Design review of a minibinder against ribosomal RNA small subunit methyltransferase G

The target was ribosomal RNA small subunit methyltransferase G from Succinivibrionaceae, possibly one domain of it: MSFNKHTALPQADYLCKKIKELLFKTAVVFDDEKVQKLAELVILLCKWNKALNLTSIKDPDDMVVLHILDSAVISPLLTGKNIADVGTGAGFPGLVLAILNPDKHFTLIDSVAKKLSFVKSASVQLKLENVTLINDRCENIKPLVPFDCIVSRAFAPLGRMVEWCIHLLDDKGIFIAMKANLEDSEIKEIPLFVKIKKIEELNVPTLNAERKAVFIEKAE

The starting design was a 65-residue minibinder: QIIRITPKSERDAEIFNAFLDLLEERNLGSPEIVERFEELAERLFGENDPGDDEVYQELLELLEQ

Modelled complex:
Amino acid sequence: MSFNKHTALPQADYLCKKIKELLFKTAVVFDDEKVQKLAELVILLCKWNKALNLTSIKDPDDMVVLHILDSAVISPLLTGKNIADVGTGAGFPGLVLAILNPDKHFTLIDSVAKKLSFVKSASVQLKLENVTLINDRCENIKPLVPFDCIVSRAFAPLGRMVEWCIHLLDDKGIFIAMKANLEDSEIKEIPLFVKIKKIEELNVPTLNAERKAVFIEKAE
Amino acid sequence: QIIRITPKSERDAEIFNAFLDLLEERNLGSPEIVERFEELAERLFGENDPGDDEVYQELLELLEQ
């Protein structure tokens, strides 16, 4: 069987090899079972994306870098056990982090039902026992227990994301926003009830674009 | 709405994946069929038993042919 980017679903063995090679270049802790689940996630995403346009990234090799690895590099930065992914979309970074961290619980939140239908199907097929899905806007959610950590692939200016989601965060929790282009104006517009703890550069193997993690905490 | 993953969720996942496989195999990815599949996915999200749903049954019949 040949690997053909244009006409067929990618082979699991090929994806496992590629994911494993790239993960070795990171601080991410993994094993072969986790790599297998990540490869299966790419295959499922390719299949569903043909029908539902879940992501504009259609090439499986690009999905490995821009979805799998881009999400995975957050794993060593997580704190606590009770984590939310706000605006998870097709399940990124939340599904990747849930695969890598079976001892943590991930609540994946999005307002778009068809995207969460994919996330539900993937969670079942990958036998993930540490995932909860919420189809709602984050500002409408009142969790029974606040989250230790909120992650988000930033879909809006930082100030807006904080205003929408900060009520979900424990008083000692951390909000980690993944930003490709962080502008000084976004930093200036951060509400006074939070502060930026630090900004870290994320190194995604083979990606020549800037990626940053902005750590935001409640002001005391 | 909180979405529960149940034993039925596994059956639903298998059926949706079979729909996608059949759509590709028979080259049935017309805009009309894709729109119907999207509507089903959105409407039946979190459903415990879509068995009586007319759209779901229509897609099952297509799969069986």
């Amino acid at each position: 069987m040949s690997f053909n980017k244009h006409t067929a679903l990618p082979q699991a063995d090929y994806l496992c090899k590629k994911i494993k090679e790239l993960l070795f270049k990171t601080a991410v802790v993994f094993d072969d079972e986790k790599v297998q689940k990540l490869a299966e996630l790419v295959i499922l995403l390719c299949k569903w994306n043909k029908a539902l346009n879940l992501t504009s990234i259609k090439d499986p090799d690009d999905m490995v870098v821009l979805h799998i690895l881009d999400s995975a590099v957050i794993s060593p930065l997580l704190t606590g056990k009770n984590i939310a992914d706000v605006g998870t979309g097709a399940g990124f970074p939340g599904l990747v982090l849930a695969i890598l961290n079976p001892d943590k619980h991930f609540t994946l939140i999005d307002s778009v039902a068809k995207k969460l239908s994919f996330v539900k199907s993937a969670s079942v097929q990958l036998k993930l026992e540490n995932v909860t899905l919420i189809n709602d806007r984050c500002e409408n959610i009142k969790p029974l227990v606040p989250f230790d950590c909120i992650v988000s692939r930033a879909f809006a200016p930082l100030g807006r994301m904080v205003e929408w989601c900060i009520h979900l965060l424990d008083d000692k929790g951390i909000f980690i926003a993944m930003k490709a282009n962080l502008e000084d104006s976004e930093i200036k517009e951060i509400p006074l009830f939070v502060k930026i703890k630090k900004i870290e550069e994320l190194n995604v193997p083979t990606l020549n674009a800037e990626r940053k993690a902005v750590f935001i905490e409640k002001a005391e | 709405q909180i979405i529960r993953i149940t034993p039925k969720s596994e059956r639903d996942a298998e059926i949706f994946n079979a729909f996608l496989d059949l759509l590709e195999e028979r080259n049935l990815g017309s805009p009309e069929i894709v729109e119907r599949f999207e509507e089903l996915a959105e409407r039946l999200f979190g459903e415990n038993d879509p068995g009586d749903d007319e759209v779901y049954q229509e897609l099952l019949e297509l799969l069986e042919q």

Every structure and outcome here came from computational prediction rather than an assay.

The first mutant changed Q to M at binder position 1, a loop residue whose backbone hydrogen-bonded to that of target N135. The predicted interaction was greatly weakened. No reliable binding arrangement emerged, which the contacts did not explain, since methionine can make the same backbone bond.

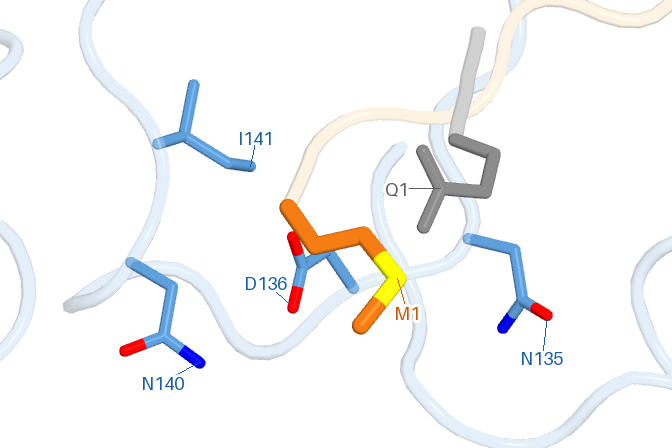
Q to M at position 1 is overlaid on the earlier pose near target N135 and D136, with the old side chain gray, the new one orange and target residues blue. The close-ups each come from a single predicted structure, whose polar contacts are dashed; a bond that most other predictions lack is treated as absent in the text.

I to W at position 3 replaced a loop residue that rested against target K120 and L133 and paired backbones with L133. Predicted binding was sharply down. The binder could not be placed with confidence, perhaps because the indole was too bulky to let the backbones meet.

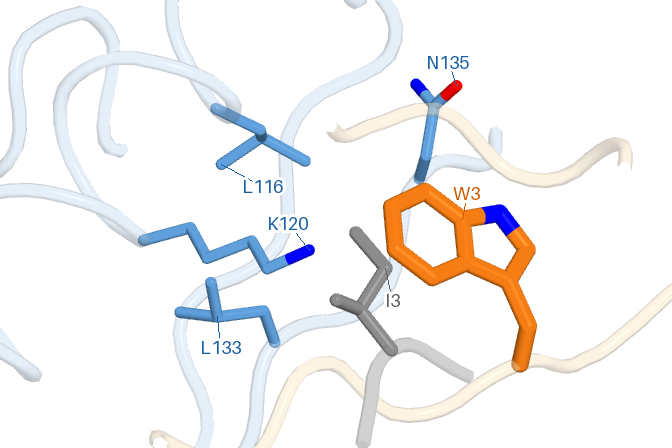
I to W at position 3 is overlaid on the earlier pose beside target L116, K120, L133 and N135.

E to F at position 42 altered a second-helix residue lying against target A113. This mutant was about level with the running best in predicted binding and was not kept. Phenylalanine still met A113. Binder R4, V34 and F45 gained contacts with target K120, L52 and W48, respectively, while F45 left target L116. The ring apparently offered little net benefit.

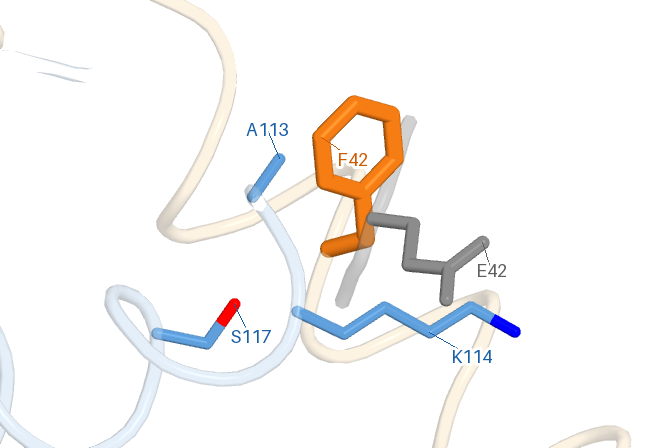
E to F at position 42 is shown with target A113, K114 and S117.

The next mutant combined Q to M at position 1 with A to Y at position 41. The old residues made backbone hydrogen bonds to target N135 and S117, respectively. The prediction pointed to a large loss in affinity. The binding arrangement was uncertain. Tyrosine may have crowded the second helix against the target, but the position 1 replacement had already done comparable damage alone.

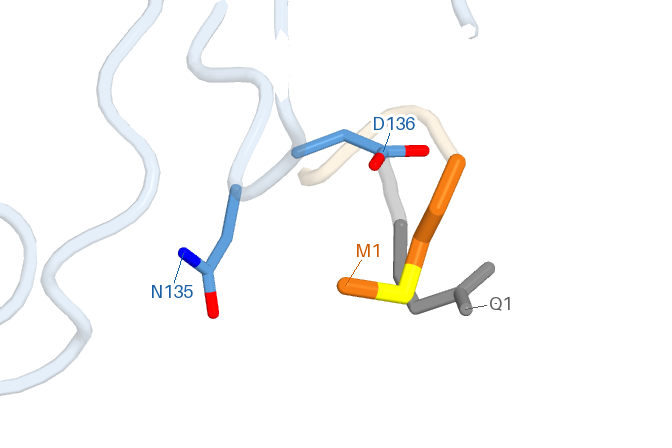
Q to M at position 1 is shown with target N135 and D136.

I to N at position 2 changed a loop residue that only grazed target T132, L133 and I134. The modelled interaction was much weakened, and no dependable complex emerged. Isoleucine favors an extended backbone, so it may have helped align the binder with this target strand despite its light contact.

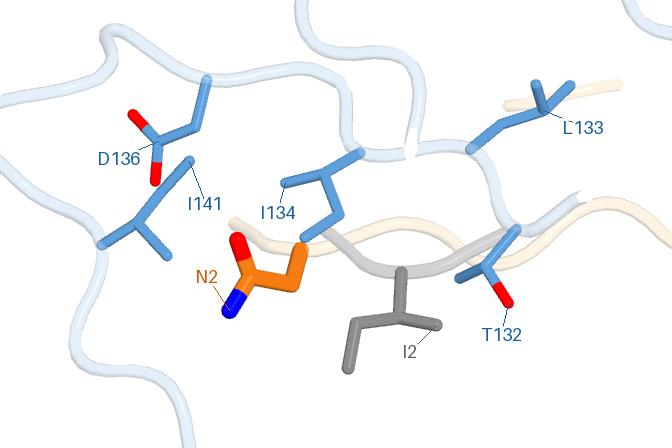
I to N at position 2 is overlaid on the earlier pose near target T132, L133 and I134.

I to M at position 2 came with F to Y at position 16, altering both that lightly touching isoleucine and a first-helix ring that leaned on target W48. Computed binding was far down, with the binder's placement unresolved. Either the loss of beta branching or the added hydroxyl could have been responsible.

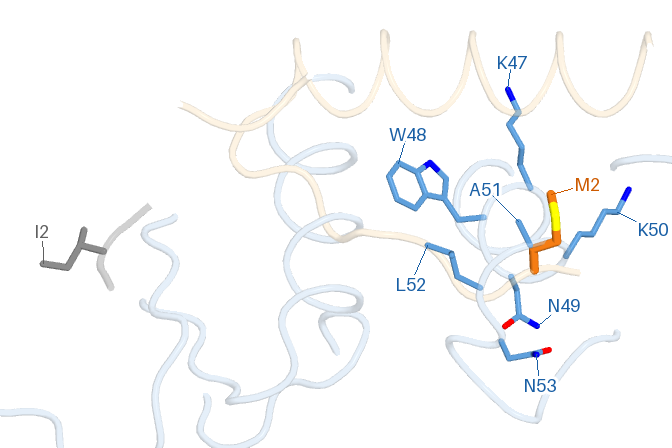
I to M at position 2 is overlaid on the earlier pose, with target K47 through N53 drawn.

S to W at position 9 replaced a small first-helix residue that brushed target K120 and V124. The mutant was predicted to be a weaker binder than the running best. It had no trustworthy pose, and a possible reason was a lack of room for tryptophan at this edge of the interface.

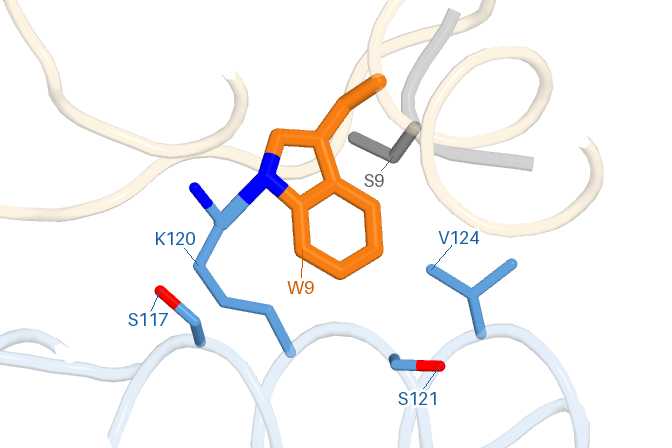
S to W at position 9 is shown with target S117, K120, S121 and V124.

I to W at position 2 again replaced the residue skimming target T132 through I134. A large loss in affinity was predicted, with no settled binding arrangement. Polar, flexible and aromatic replacements had now all fared poorly here, though methionine was not tested alone. That suggested isoleucine's shape mattered more than hydrophobicity as such.

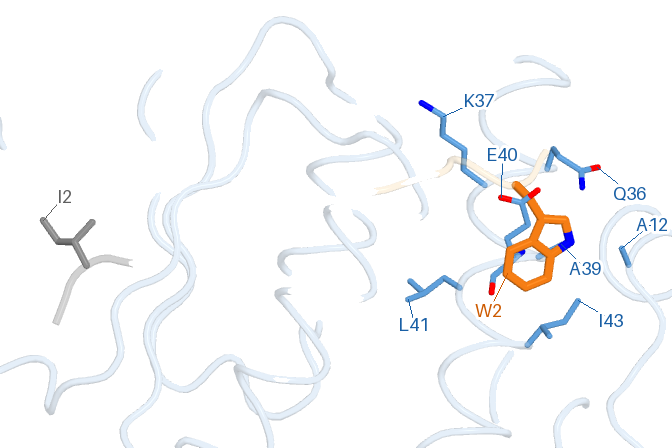
I to W at position 2 is overlaid on the earlier pose, with target Q36, K37, E40 and I43 among the residues drawn.

L to F at position 20 changed a first-helix residue nestled against target K47 and W48. The predicted interaction was weakened, and the complex could not be modelled reliably. A rigid ring may have fitted less well than leucine against the lysine chain and the indole.

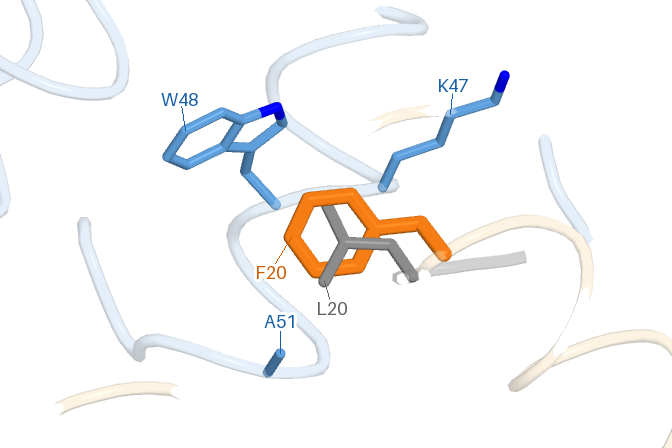
L to F at position 20 is shown with target K47, W48 and A51.

V to K at position 34 was paired with P to E at position 50. The valine, in the second helix, scarcely reached target A51, and the loop proline had no consistent target contact. Predicted binding was far up, and this mutant displaced the starting design as the running best. Binder K34 lay against target A51 and hydrogen-bonded to the backbone of target K50, while binder E50 found no steady partner. Elsewhere, binder R4 gained a backbone hydrogen bond to target K120, E10 a salt bridge to target K127, and A13 contact with target Q125. Binder F37 and F45 lost touch with target L52 and L116, respectively. Lysine's long chain and terminal amine plausibly suited this spot, but neither replacement was tested alone.

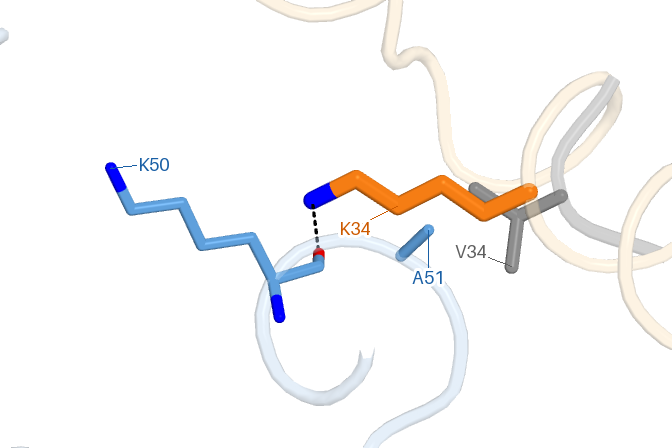
V to K at position 34 is shown with target K50 and A51.

On that new background, L to I at position 23 altered a first-helix residue in marginal contact with target A51. The mutant was predicted to be a much weaker binder than the running best. Isoleucine made no lasting target contact. So small a difference hardly explained the result, though beta branching may have disturbed the helix.

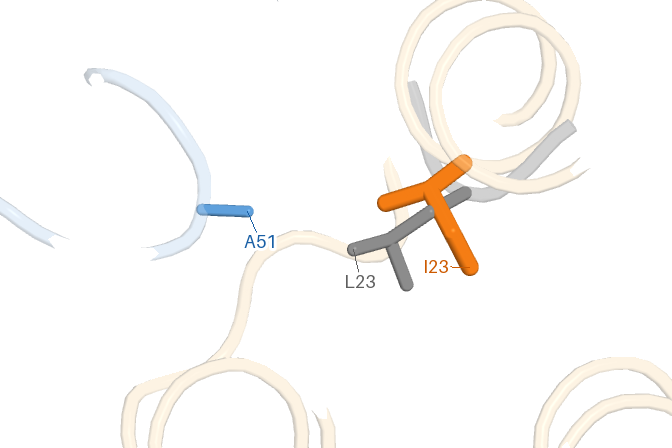
L to I at position 23 is shown with target A51.

Q to M at position 1 was then combined with D to N at position 12. The glutamine paired backbones with target N135, while the first-helix aspartate had no regular target partner. The computed result was a loss in affinity. Binder M1 kept the backbone bond and N12 remained unengaged, but A41 slipped away from target W48. These contacts did not show which replacement was responsible.

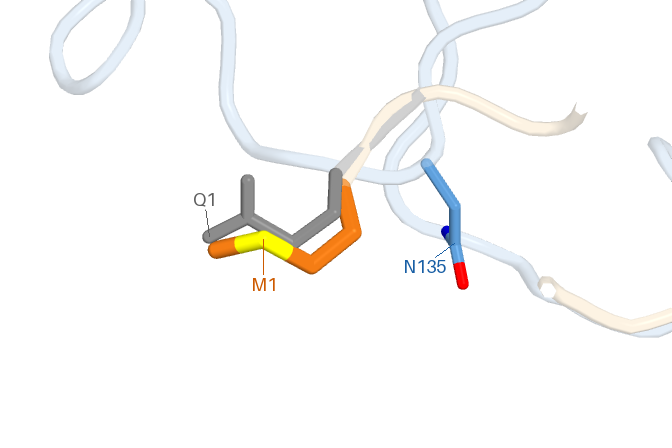
Q to M at position 1 is shown with target N135.

I to F at position 5 enlarged a loop residue that sat against target V124. The predicted interaction was roughly preserved, and the running best stood. The ring reached target K120, S123 and L133 as well as V124. However, binder A41 lost contact with target W48, and binder G46 lost its backbone hydrogen bond to target K120, so gains and losses may have cancelled.

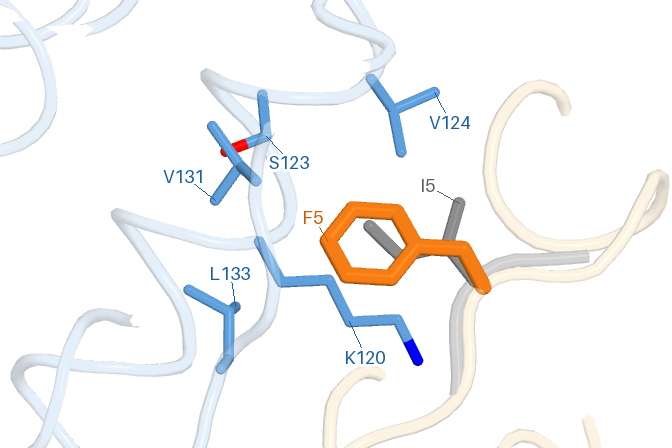
I to F at position 5 is shown with target K120, S123, V124, V131 and L133.

R to P at position 4 replaced a loop residue whose backbone hydrogen-bonded to target K120. Predicted binding was up, and proline joined the running best. The bond survived, binder I5 moved from target V124 to L133, and binder G46 lost its bond to target K120. Proline may have stiffened the loop in a useful shape, and removing a positive charge near a target lysine may also have helped.

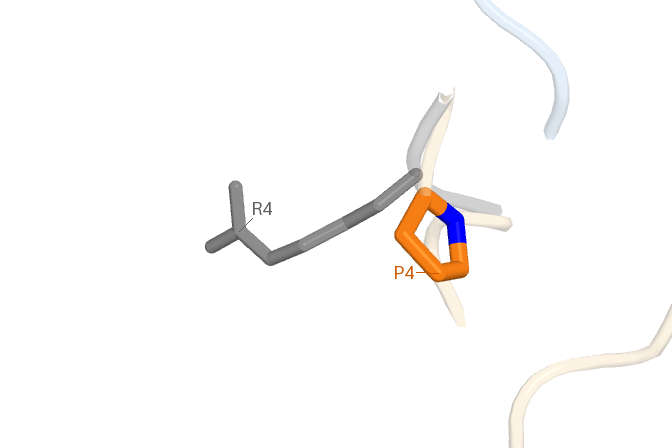
R to P at position 4 is shown, with no target residue near enough to draw.

F to M at position 16 came with D to S at position 21. In the first helix, the phenylalanine touched target W48 and the aspartate formed a salt bridge with target K47. This mutant was modelled as a far weaker binder than the running best. The binder shifted, with M16 now against target K120, S121 and V124, and S21 lacking a steady partner. Despite new contacts elsewhere, binder Q1 lost its bond to target N135 and I3 left target L116 and K120. Removing both ring and charge probably unseated the helix, though their shares could not be separated.

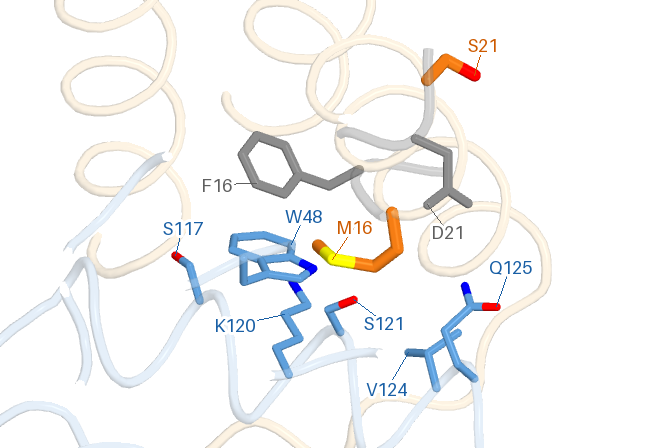
F to M at position 16 and D to S at position 21 are shown near target W48, K120, S121 and V124, with the old binder overlaid on the new pose.

E to I at position 42 changed the glutamate that by then lay against target A113 and K114. The prediction indicated a gain in affinity, and the replacement was carried forward. Isoleucine touched the same residues, so the contacts alone gave no explanation. A compact aliphatic group may have matched the alanine methyl and lysine chain better than glutamate or phenylalanine, although the latter was tried on an earlier background.

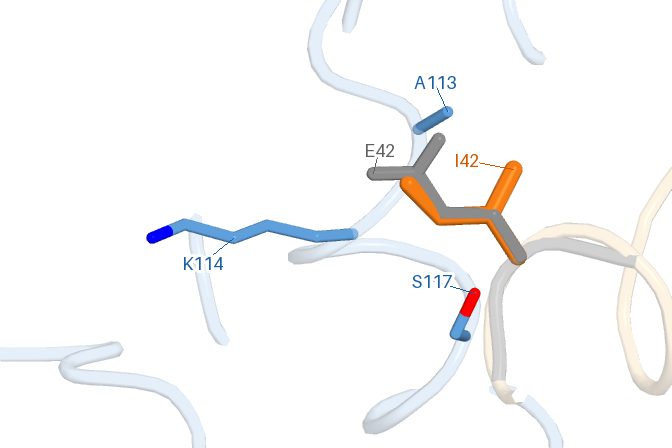
E to I at position 42 is shown with target A113, K114 and S117.

A to V at position 13 was combined with N to L at position 17, both in the first helix. The alanine sat against target S121 and Q125, and the asparagine hydrogen-bonded to both and to target W48. The predicted interaction was greatly weakened. Binder V13 met target S121 and V124, while L17 touched target L44 and made none of those hydrogen bonds. Losing the polar network was a likely cause, but valine's added bulk could also have contributed.

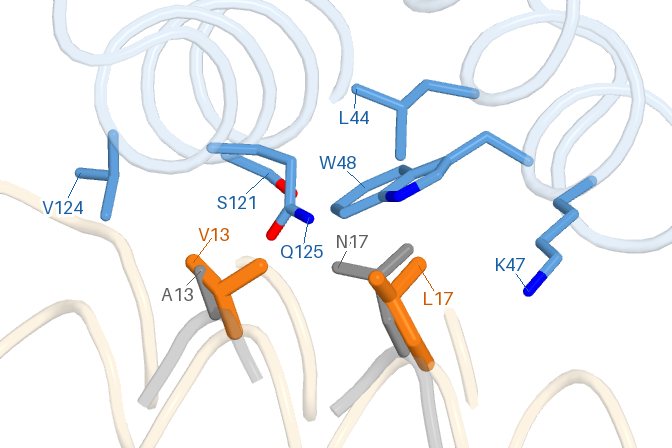
N to L at position 17 and A to V at position 13 are shown with target L44, W48, S121, V124 and Q125.

The best design overall carried R to P at position 4, V to K at position 34, E to I at position 42 and P to E at position 50. Its interface was confidently modelled, and its predicted binding was far better than that of the starting design.

Its sequence was: QIIPITPKSERDAEIFNAFLDLLEERNLGSPEIKERFEELAIRLFGENDEGDDEVYQELLELLEQ

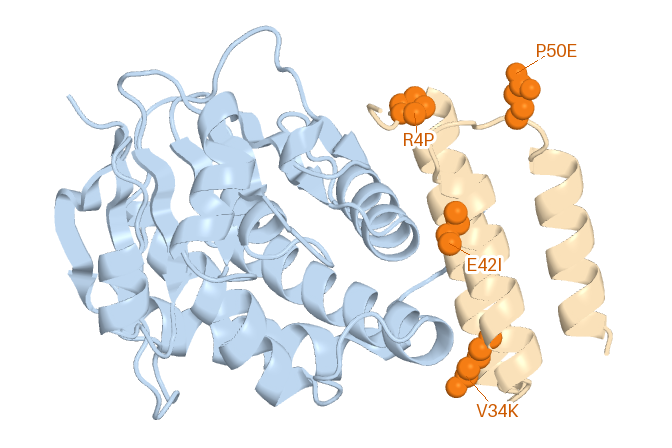
The whole final complex is shown with the target pale blue, the binder pale orange and the side chains that differ from the start as orange spheres.

Taken together, the predictions favored an amino-terminal loop that paired backbones with target L133 and N135. That binder loop did best with glutamine at position 1, isoleucines at positions 2 and 3, and proline at position 4, while position 5 accepted isoleucine or phenylalanine. In the first helix, the favored design kept small A13 and hydrogen-bonding N17 beside target S121 and Q125, with aromatic F16 and aliphatic L20 against target W48. Acidic binder residues E10, D21 and E24 met target K127, K47 and K50, respectively.

In the second helix, the predictions favored a compact hydrophobic residue at position 42 and a lysine at position 34, the latter tested only alongside binder E50. Binder E38, bridging to target K114, and binder A41 and F45, against target W48 and S117, completed that face.

The predictions disfavored methionine at position 1, replacing isoleucine at position 2, larger aromatics at positions 3, 9 and 20, and isoleucine at position 23. They also went against the replacements tried at positions 12, 13, 16, 17, 21 and 41, although that evidence came only from paired changes.